Student: The target is a MOSC domain-containing protein from Shewanella, possibly just one domain of it, and the binder is a 74-residue minibinder.

Target: MELVAIAFKEGRKTPMLEVAKAVISTQTGVEQDIFGKPGPRQVTVLSKLQWLDACCELNTSIPWLARRANLLVEGVRFNADSVGQYLKIGNIILEITGETNPCKNMELEYPGLETALAADWRGGVTCRVLRGGTASKGDDVILSDQPE

Starting binder: QSEIIKEFFREVDRWPSKEEAALAKRLILKYAEVRLLGKEEREKGVAEIQEEIHDDLPDPEAADLDRMMKKLDQ

In silico complex, binder last:
Amino acid sequence: MELVAIAFKEGRKTPMLEVAKAVISTQTGVEQDIFGKPGPRQVTVLSKLQWLDACCELNTSIPWLARRANLLVEGVRFNADSVGQYLKIGNIILEITGETNPCKNMELEYPGLETALAADWRGGVTCRVLRGGTASKGDDVILSDQPE
Amino acid sequence: QSEIIKEFFREVDRWPSKEEAALAKRLILKYAEVRLLGKEEREKGVAEIQEEIHDDLPDPEAADLDRMMKKLDQ
């Protein structure tokens, strides 16, 4: 599995900012993400395969930044069994806590996108940061049943 | 409807961010007023609420608020 993109929101009324390298912390999630408050939904992770499934269903190509997720990961598909597993990126440990349900803003982005993302956990997963560190585009990502 | 709003307020009080919970409470109350307006004013007010949700709440919290707004319309 590979970390292929990283993004966060710096402030109100600003677009998602995509970066090649980021600090992930228990205090603010990805960098100083205004959405990165401590808790079970601190960091959001999107599967590239499942994002592409939604785009394919709609016969369109939508940039992943439209999802407003923090991490884009290649080589994984999430489902309900993912809850309680851990995403490891170098020293970083993320606990998968649930599904990132799409909101009505996805319909505003593209007609039918909210419905397409609601299927099969395509909207991604929410994570708690158990251990911080530095992540870079291209890093290996490991899905594990154990935190350490 | 009043009971639906009270239940939402109890749920969001458990969110980790008190700032996001306060915002969500304000937006649900605004929605409760706006949804009773005439068509044009309602559509404009809902669009303004959706814009605030998109800019100010992370998607998991925004989705929770969307579900509550839908519940108020039933």

What is the site like?

Tutor: It is mostly loops and helices, rich in positive charge from the target's Arg12, Arg41, Arg67, Arg68 and Lys104. Phe35 and Cys103 offer nonpolar surface. The binder meets it mainly through helices 3 and 4 and their connecting loop. All structures and effects here are computed predictions, not measurements.

Student: The first candidate swaps the binder's Asp66Glu, in helix 4. What happens?

Tutor: It is predicted to bind worse. Glu66 keeps the hydrogen bond to the target's Lys104 backbone and adds packing on Cys103, but approaches the like-charged Glu114. The binder's His54 also loses side-chain hydrogen bonds to Arg68 and Asn105. Either change might cost something.

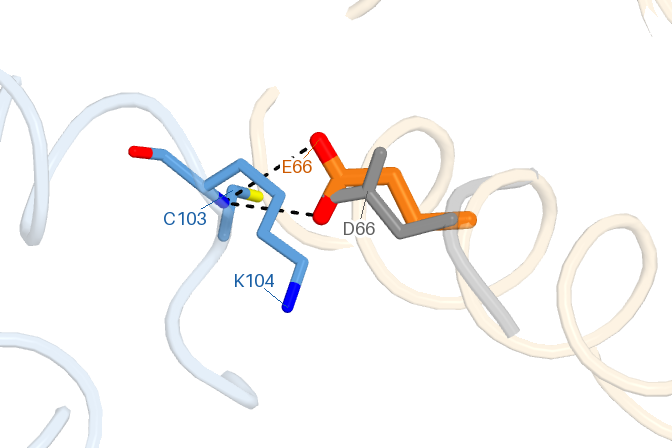
Asp66Glu near Cys103 and Lys104, with the old side chain gray, the new one orange and target residues blue. Dashes in these pictures mark polar contacts in a single prediction; the text counts only contacts that most of the models share.

Student: What about Ala63Arg, in the same helix?

Tutor: Predicted binding is much weaker, with no reliable placement of the binder. Alanine fits against the target's Asn101 and Cys103, where a long, positive side chain probably lacks room.

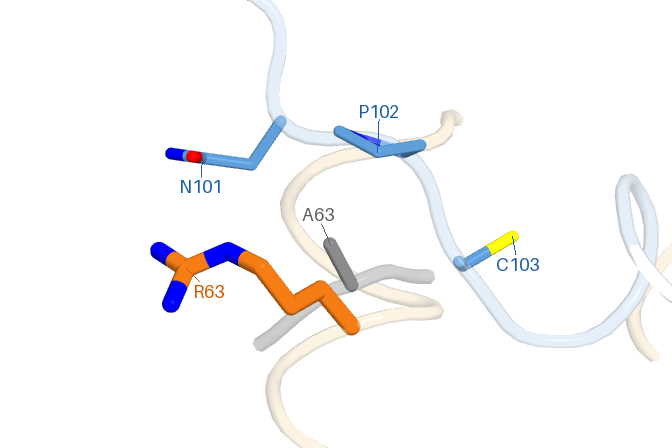
Ala63Arg beside the target's Asn101, Pro102 and Cys103.

Student: And Asp56Asn with Asp66Glu?

Tutor: This candidate is predicted to bind far worse, and its position is uncertain. Asp56, in helix 3, forms a salt bridge with the target's Arg12, which neutral asparagine cannot do. That may add to the cost of Glu66.

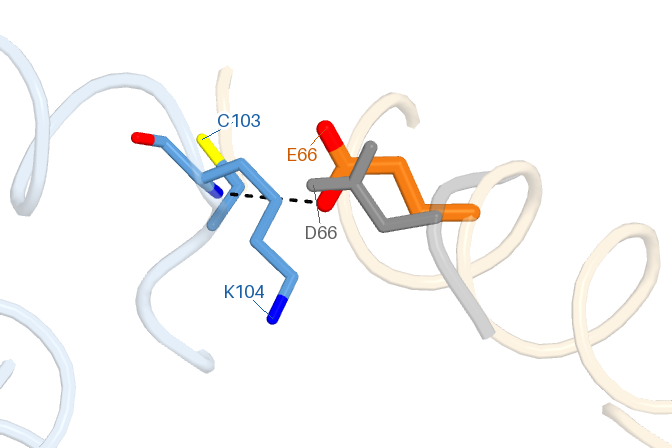
Asp66Glu beside the target's Cys103 and Lys104.

Student: How about Asp56Pro with Ala63Met?

Tutor: Predicted binding is again far weaker, without a dependable structure. Proline removes the charge facing the target's Arg12 and may distort the helix, while methionine may crowd Asn101. Either could be responsible.

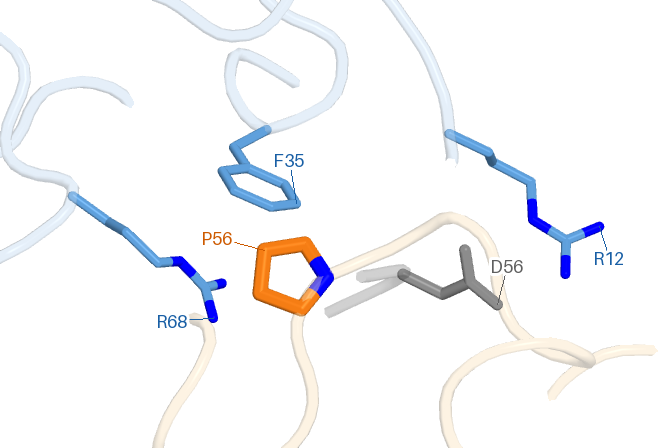
Asp56Pro, laid onto the earlier design's pose, near the target's Arg12, Phe35 and Arg68.

Student: What do Gln50Glu, Ala63His and Asp64Glu do together?

Tutor: They are predicted to bind much worse, leaving the arrangement unresolved. Originally Gln50 rests on the target's Lys104 and Asp64 pairs with Arg41. Glutamate could suit both partners, so I suspect histidine's bulk, though it isn't isolated.

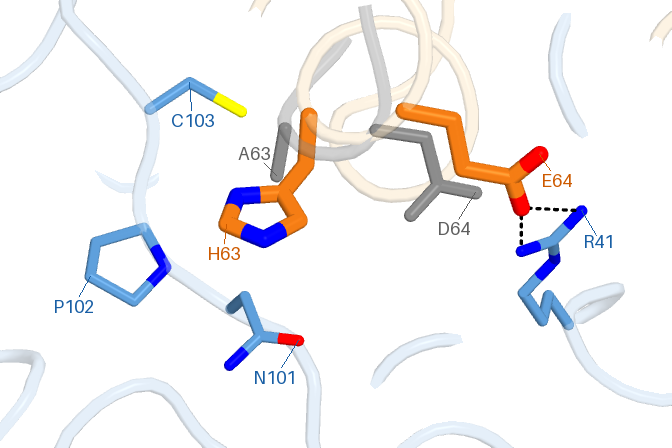
Ala63His and Asp64Glu near the target's Arg41, Asn101 and Cys103.

Student: And Glu41Ala with Asp66Glu?

Tutor: Predicted binding is stronger, and this becomes the running best. The contacts change much as with Asp66Glu alone, so the difference points to Glu41Ala. The binder's position 41, in helix 3, has no lasting target contact before or after. Alanine may favor the helix, but the interface doesn't explain the gain.

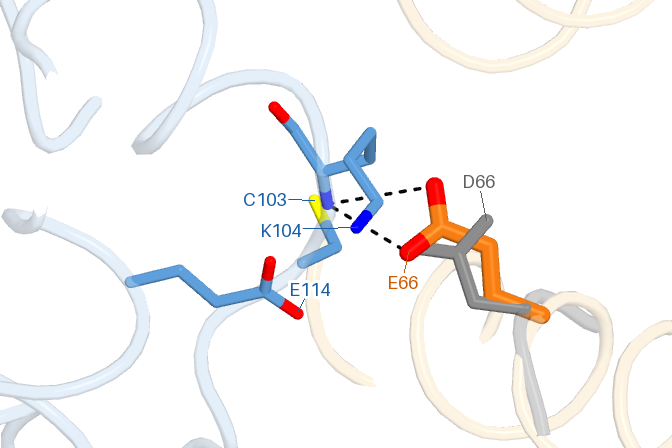
Asp66Glu with the target's Cys103, Lys104 and Glu114.

Student: Building on that, what does Glu20Gln do?

Tutor: It is predicted to bind better, so it joins the running best. This helix 2 position only grazes the target, at Lys37 before and Phe35 after. The binder's Asp59 gains packing on Arg68, suggesting an indirect effect.

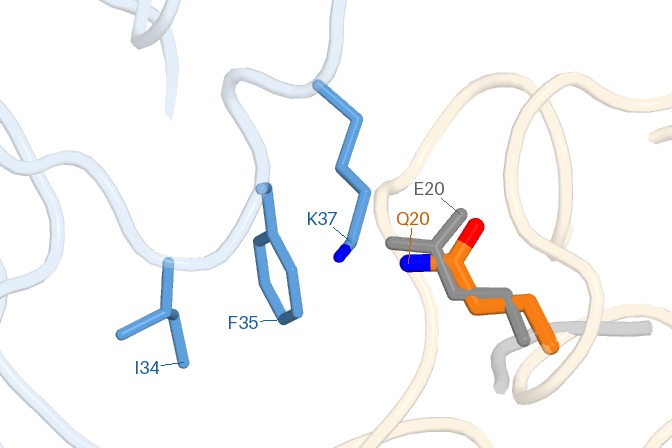
Glu20Gln near the target's Ile34, Phe35 and Lys37.

Student: How about Asp56Glu with Ala62Leu?

Tutor: Predicted binding is about the same, so neither is kept. Glu56 preserves the salt bridge to the target's Arg12, and Leu62, in helix 4, lies against Cys103 as alanine does. Both seem tolerated together.

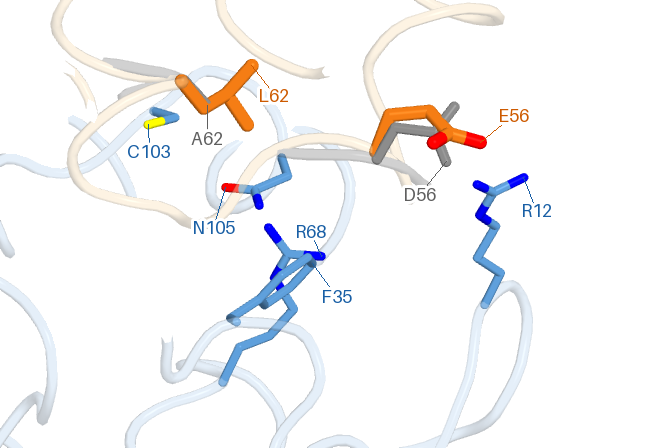
Asp56Glu and Ala62Leu with the target's Arg12 and Cys103.

Student: What about Lys6Arg, Gln20Glu and Asp56Asn?

Tutor: That candidate is predicted to bind far worse. Asn56 trades the salt bridge with the target's Arg12 for a hydrogen bond, and Asp59 loses its packing on Arg68. Glu20 only brushes Ile34 and Phe35, and position 6, in helix 1, has no steady contact either way. No single swap can be blamed.

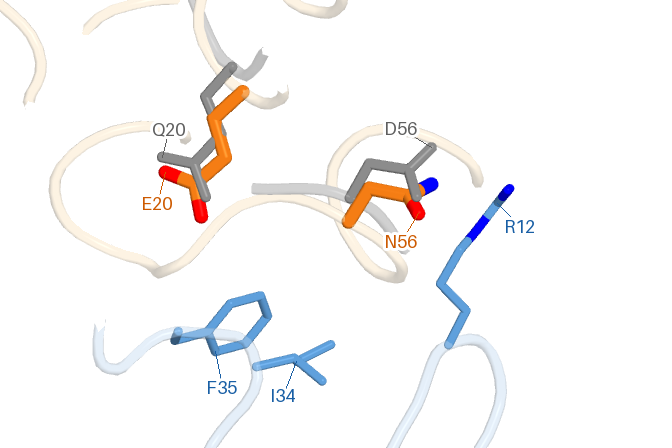
Asp56Asn and Gln20Glu near the target's Arg12, Ile34 and Phe35.

Student: And Asp55Glu with Pro58Ala?

Tutor: Predicted binding weakens. Glu55 still lies against the target's Lys13 and adds a hydrogen bond to its backbone, while Ala58 still touches Phe35. Proline may cover that ring better or stiffen the binder's loop, but the contacts show no clear cause.

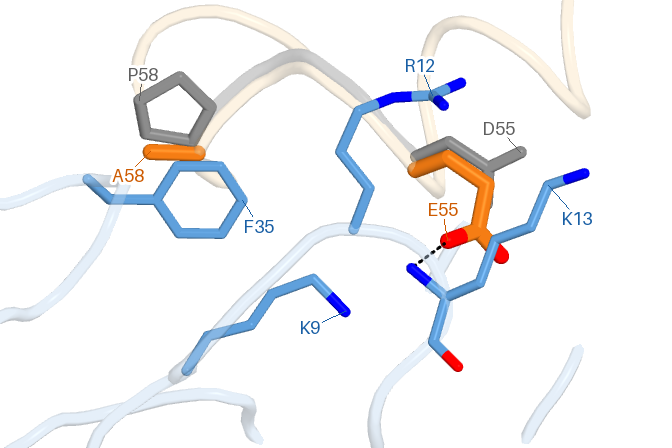
Asp55Glu and Pro58Ala near the target's Lys13 and Phe35.

Student: What comes of Asp56Ser, Leu57Val and Asp64Phe?

Tutor: They are predicted to bind much worse, with no trustworthy docking. The swaps remove acids that pair with the target's Arg12 and Arg41, and shorten a loop residue lightly touching Phe35 and Arg68. Losing both charges beside a positive surface is a plausible cause.

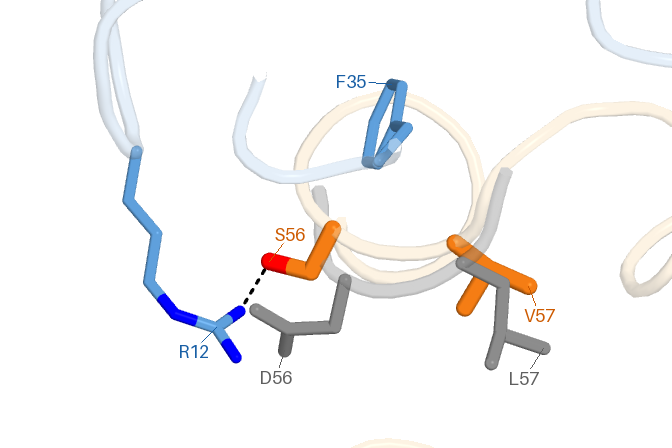
Asp56Ser and Leu57Val near the target's Arg12 and Phe35.

Student: How about Leu57Lys with Ala62Met?

Tutor: Far weaker binding is predicted, and the binder finds no settled position. Lysine could put positive charge near the target's Arg68, and methionine must fit against Cys103. Since leucine seems tolerated at 62, I lean toward lysine as the cause.

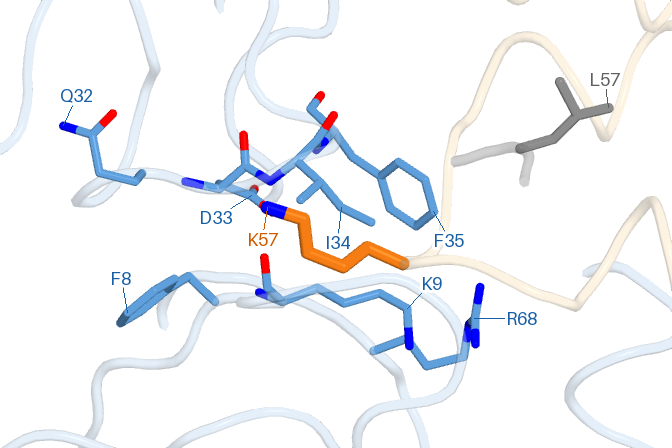
Leu57Lys, laid onto the earlier design's pose, near the target's Phe35 and Arg68.

Student: And Asp59Gln with Ala63Asn?

Tutor: The pair is predicted to bind worse. Asp59, in helix 4, forms salt bridges with the target's Arg67 and Arg68. Glutamine loses both, though it hydrogen-bonds to Arg67 and Asn105. Asn63 packs on Cys103 instead of Asn101, and Ala62 loses Cys103. Lost charge and added bulk may both matter.

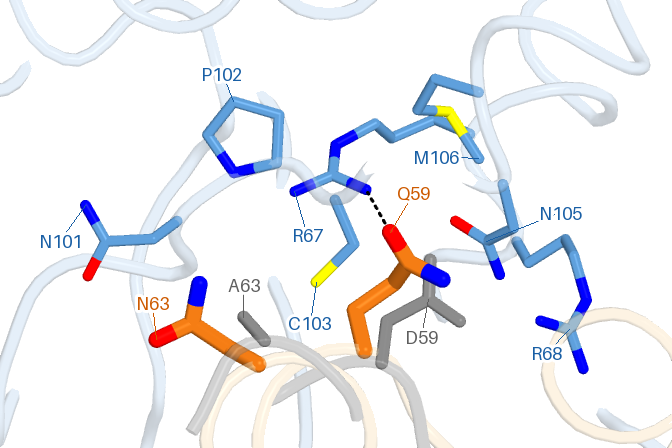
Asp59Gln and Ala63Asn near the target's Arg67, Arg68, Asn101 and Cys103.

Student: What does His54Tyr do, in helix 3?

Tutor: Predicted binding hardly changes, and His54 stays. Tyrosine keeps the backbone hydrogen bond to the target's Arg68 and the packing on Asn105 and Leu108. Its side chain hydrogen-bonds to Glu109 instead of Arg68, apparently an even trade.

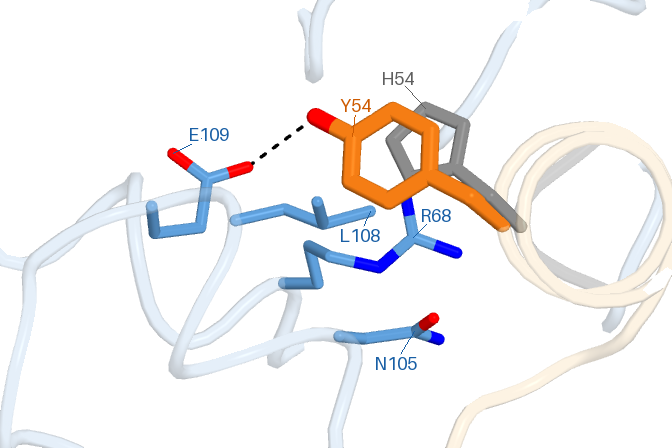
His54Tyr with the target's Arg68, Asn105, Leu108 and Glu109.

Student: And Gln1Met?

Tutor: It is predicted to bind about equally well and isn't kept. Neither residue at the binder's tip holds a contact with the target.

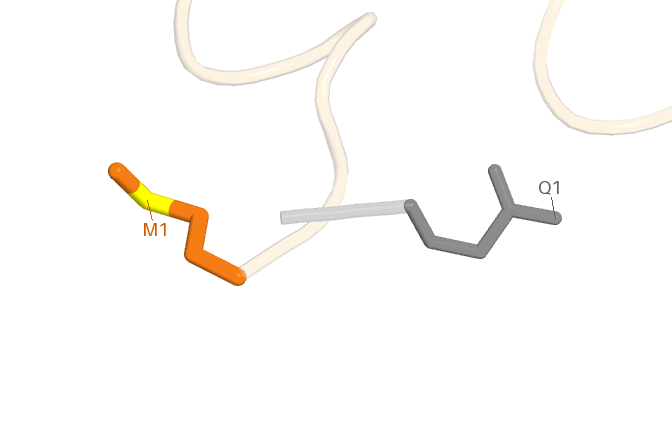
Gln1Met, with the old binder laid onto the new pose and no target residue close enough to draw.

Student: What about Gln1Met, Gln20Glu and Asp56Asn?

Tutor: Predicted binding is stronger, making this the running best. Asn56 still packs on the target's Arg12 without the salt bridge, Glu20 skims Arg12, Ile34 and Phe35, and Met1 stays clear. The binder's Glu61 also loses its salt bridge to Arg41. These contacts don't explain the gain. The same swaps at 20 and 56 fare far worse alongside Lys6Arg, so their background seems to matter.

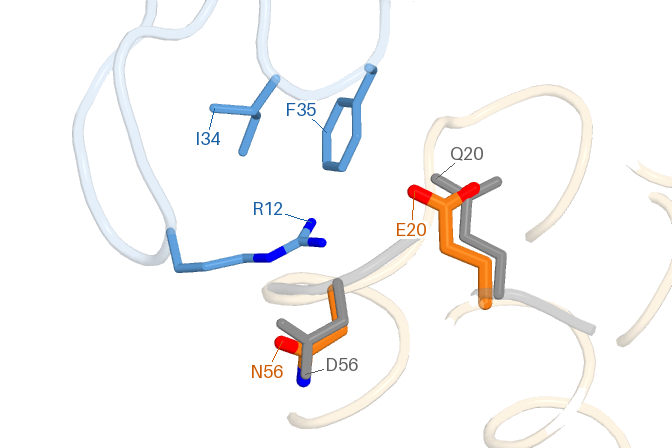
Asp56Asn and Gln20Glu beside the target's Arg12, Ile34 and Phe35.

Student: Which design is best overall?

Tutor: That one. It carries Gln1Met, Glu41Ala, Asp56Asn and Asp66Glu, with position 20 back to glutamate. It is predicted to bind far better than the start, with a confidently modelled interface.

Final binder: MSEIIKEFFREVDRWPSKEEAALAKRLILKYAEVRLLGKEAREKGVAEIQEEIHDNLPDPEAADLERMMKKLDQ

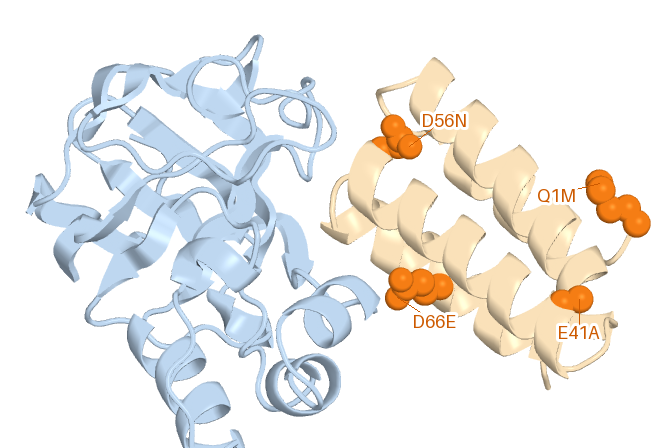
The final complex, with the target pale blue, the binder pale orange and side chains that differ from the start as orange spheres.

Student: So what does this target want from a binder?

Tutor: The predictions favor acids at binder positions 59, facing Arg67 and Arg68, and 64, facing Arg41. They favor small Ala63 against Asn101, and retain Pro58 on Phe35 and Pro60 on Arg41, Thr100 and Thr126. Much of this rests on combined swaps, and Pro60 is never varied.

There is more latitude elsewhere: histidine or tyrosine at 54 against Asn105 and Leu108, alanine or leucine at 62 against Cys103, and an acid or, in some backgrounds, asparagine at 56 against Arg12. Either acid at 66 reaches the Lys104 backbone, though glutamate alone is unfavorable.

The predictions argue against bulk at 63 and, more tentatively, against positive charge at 57 or removing the acids at 59 and 64.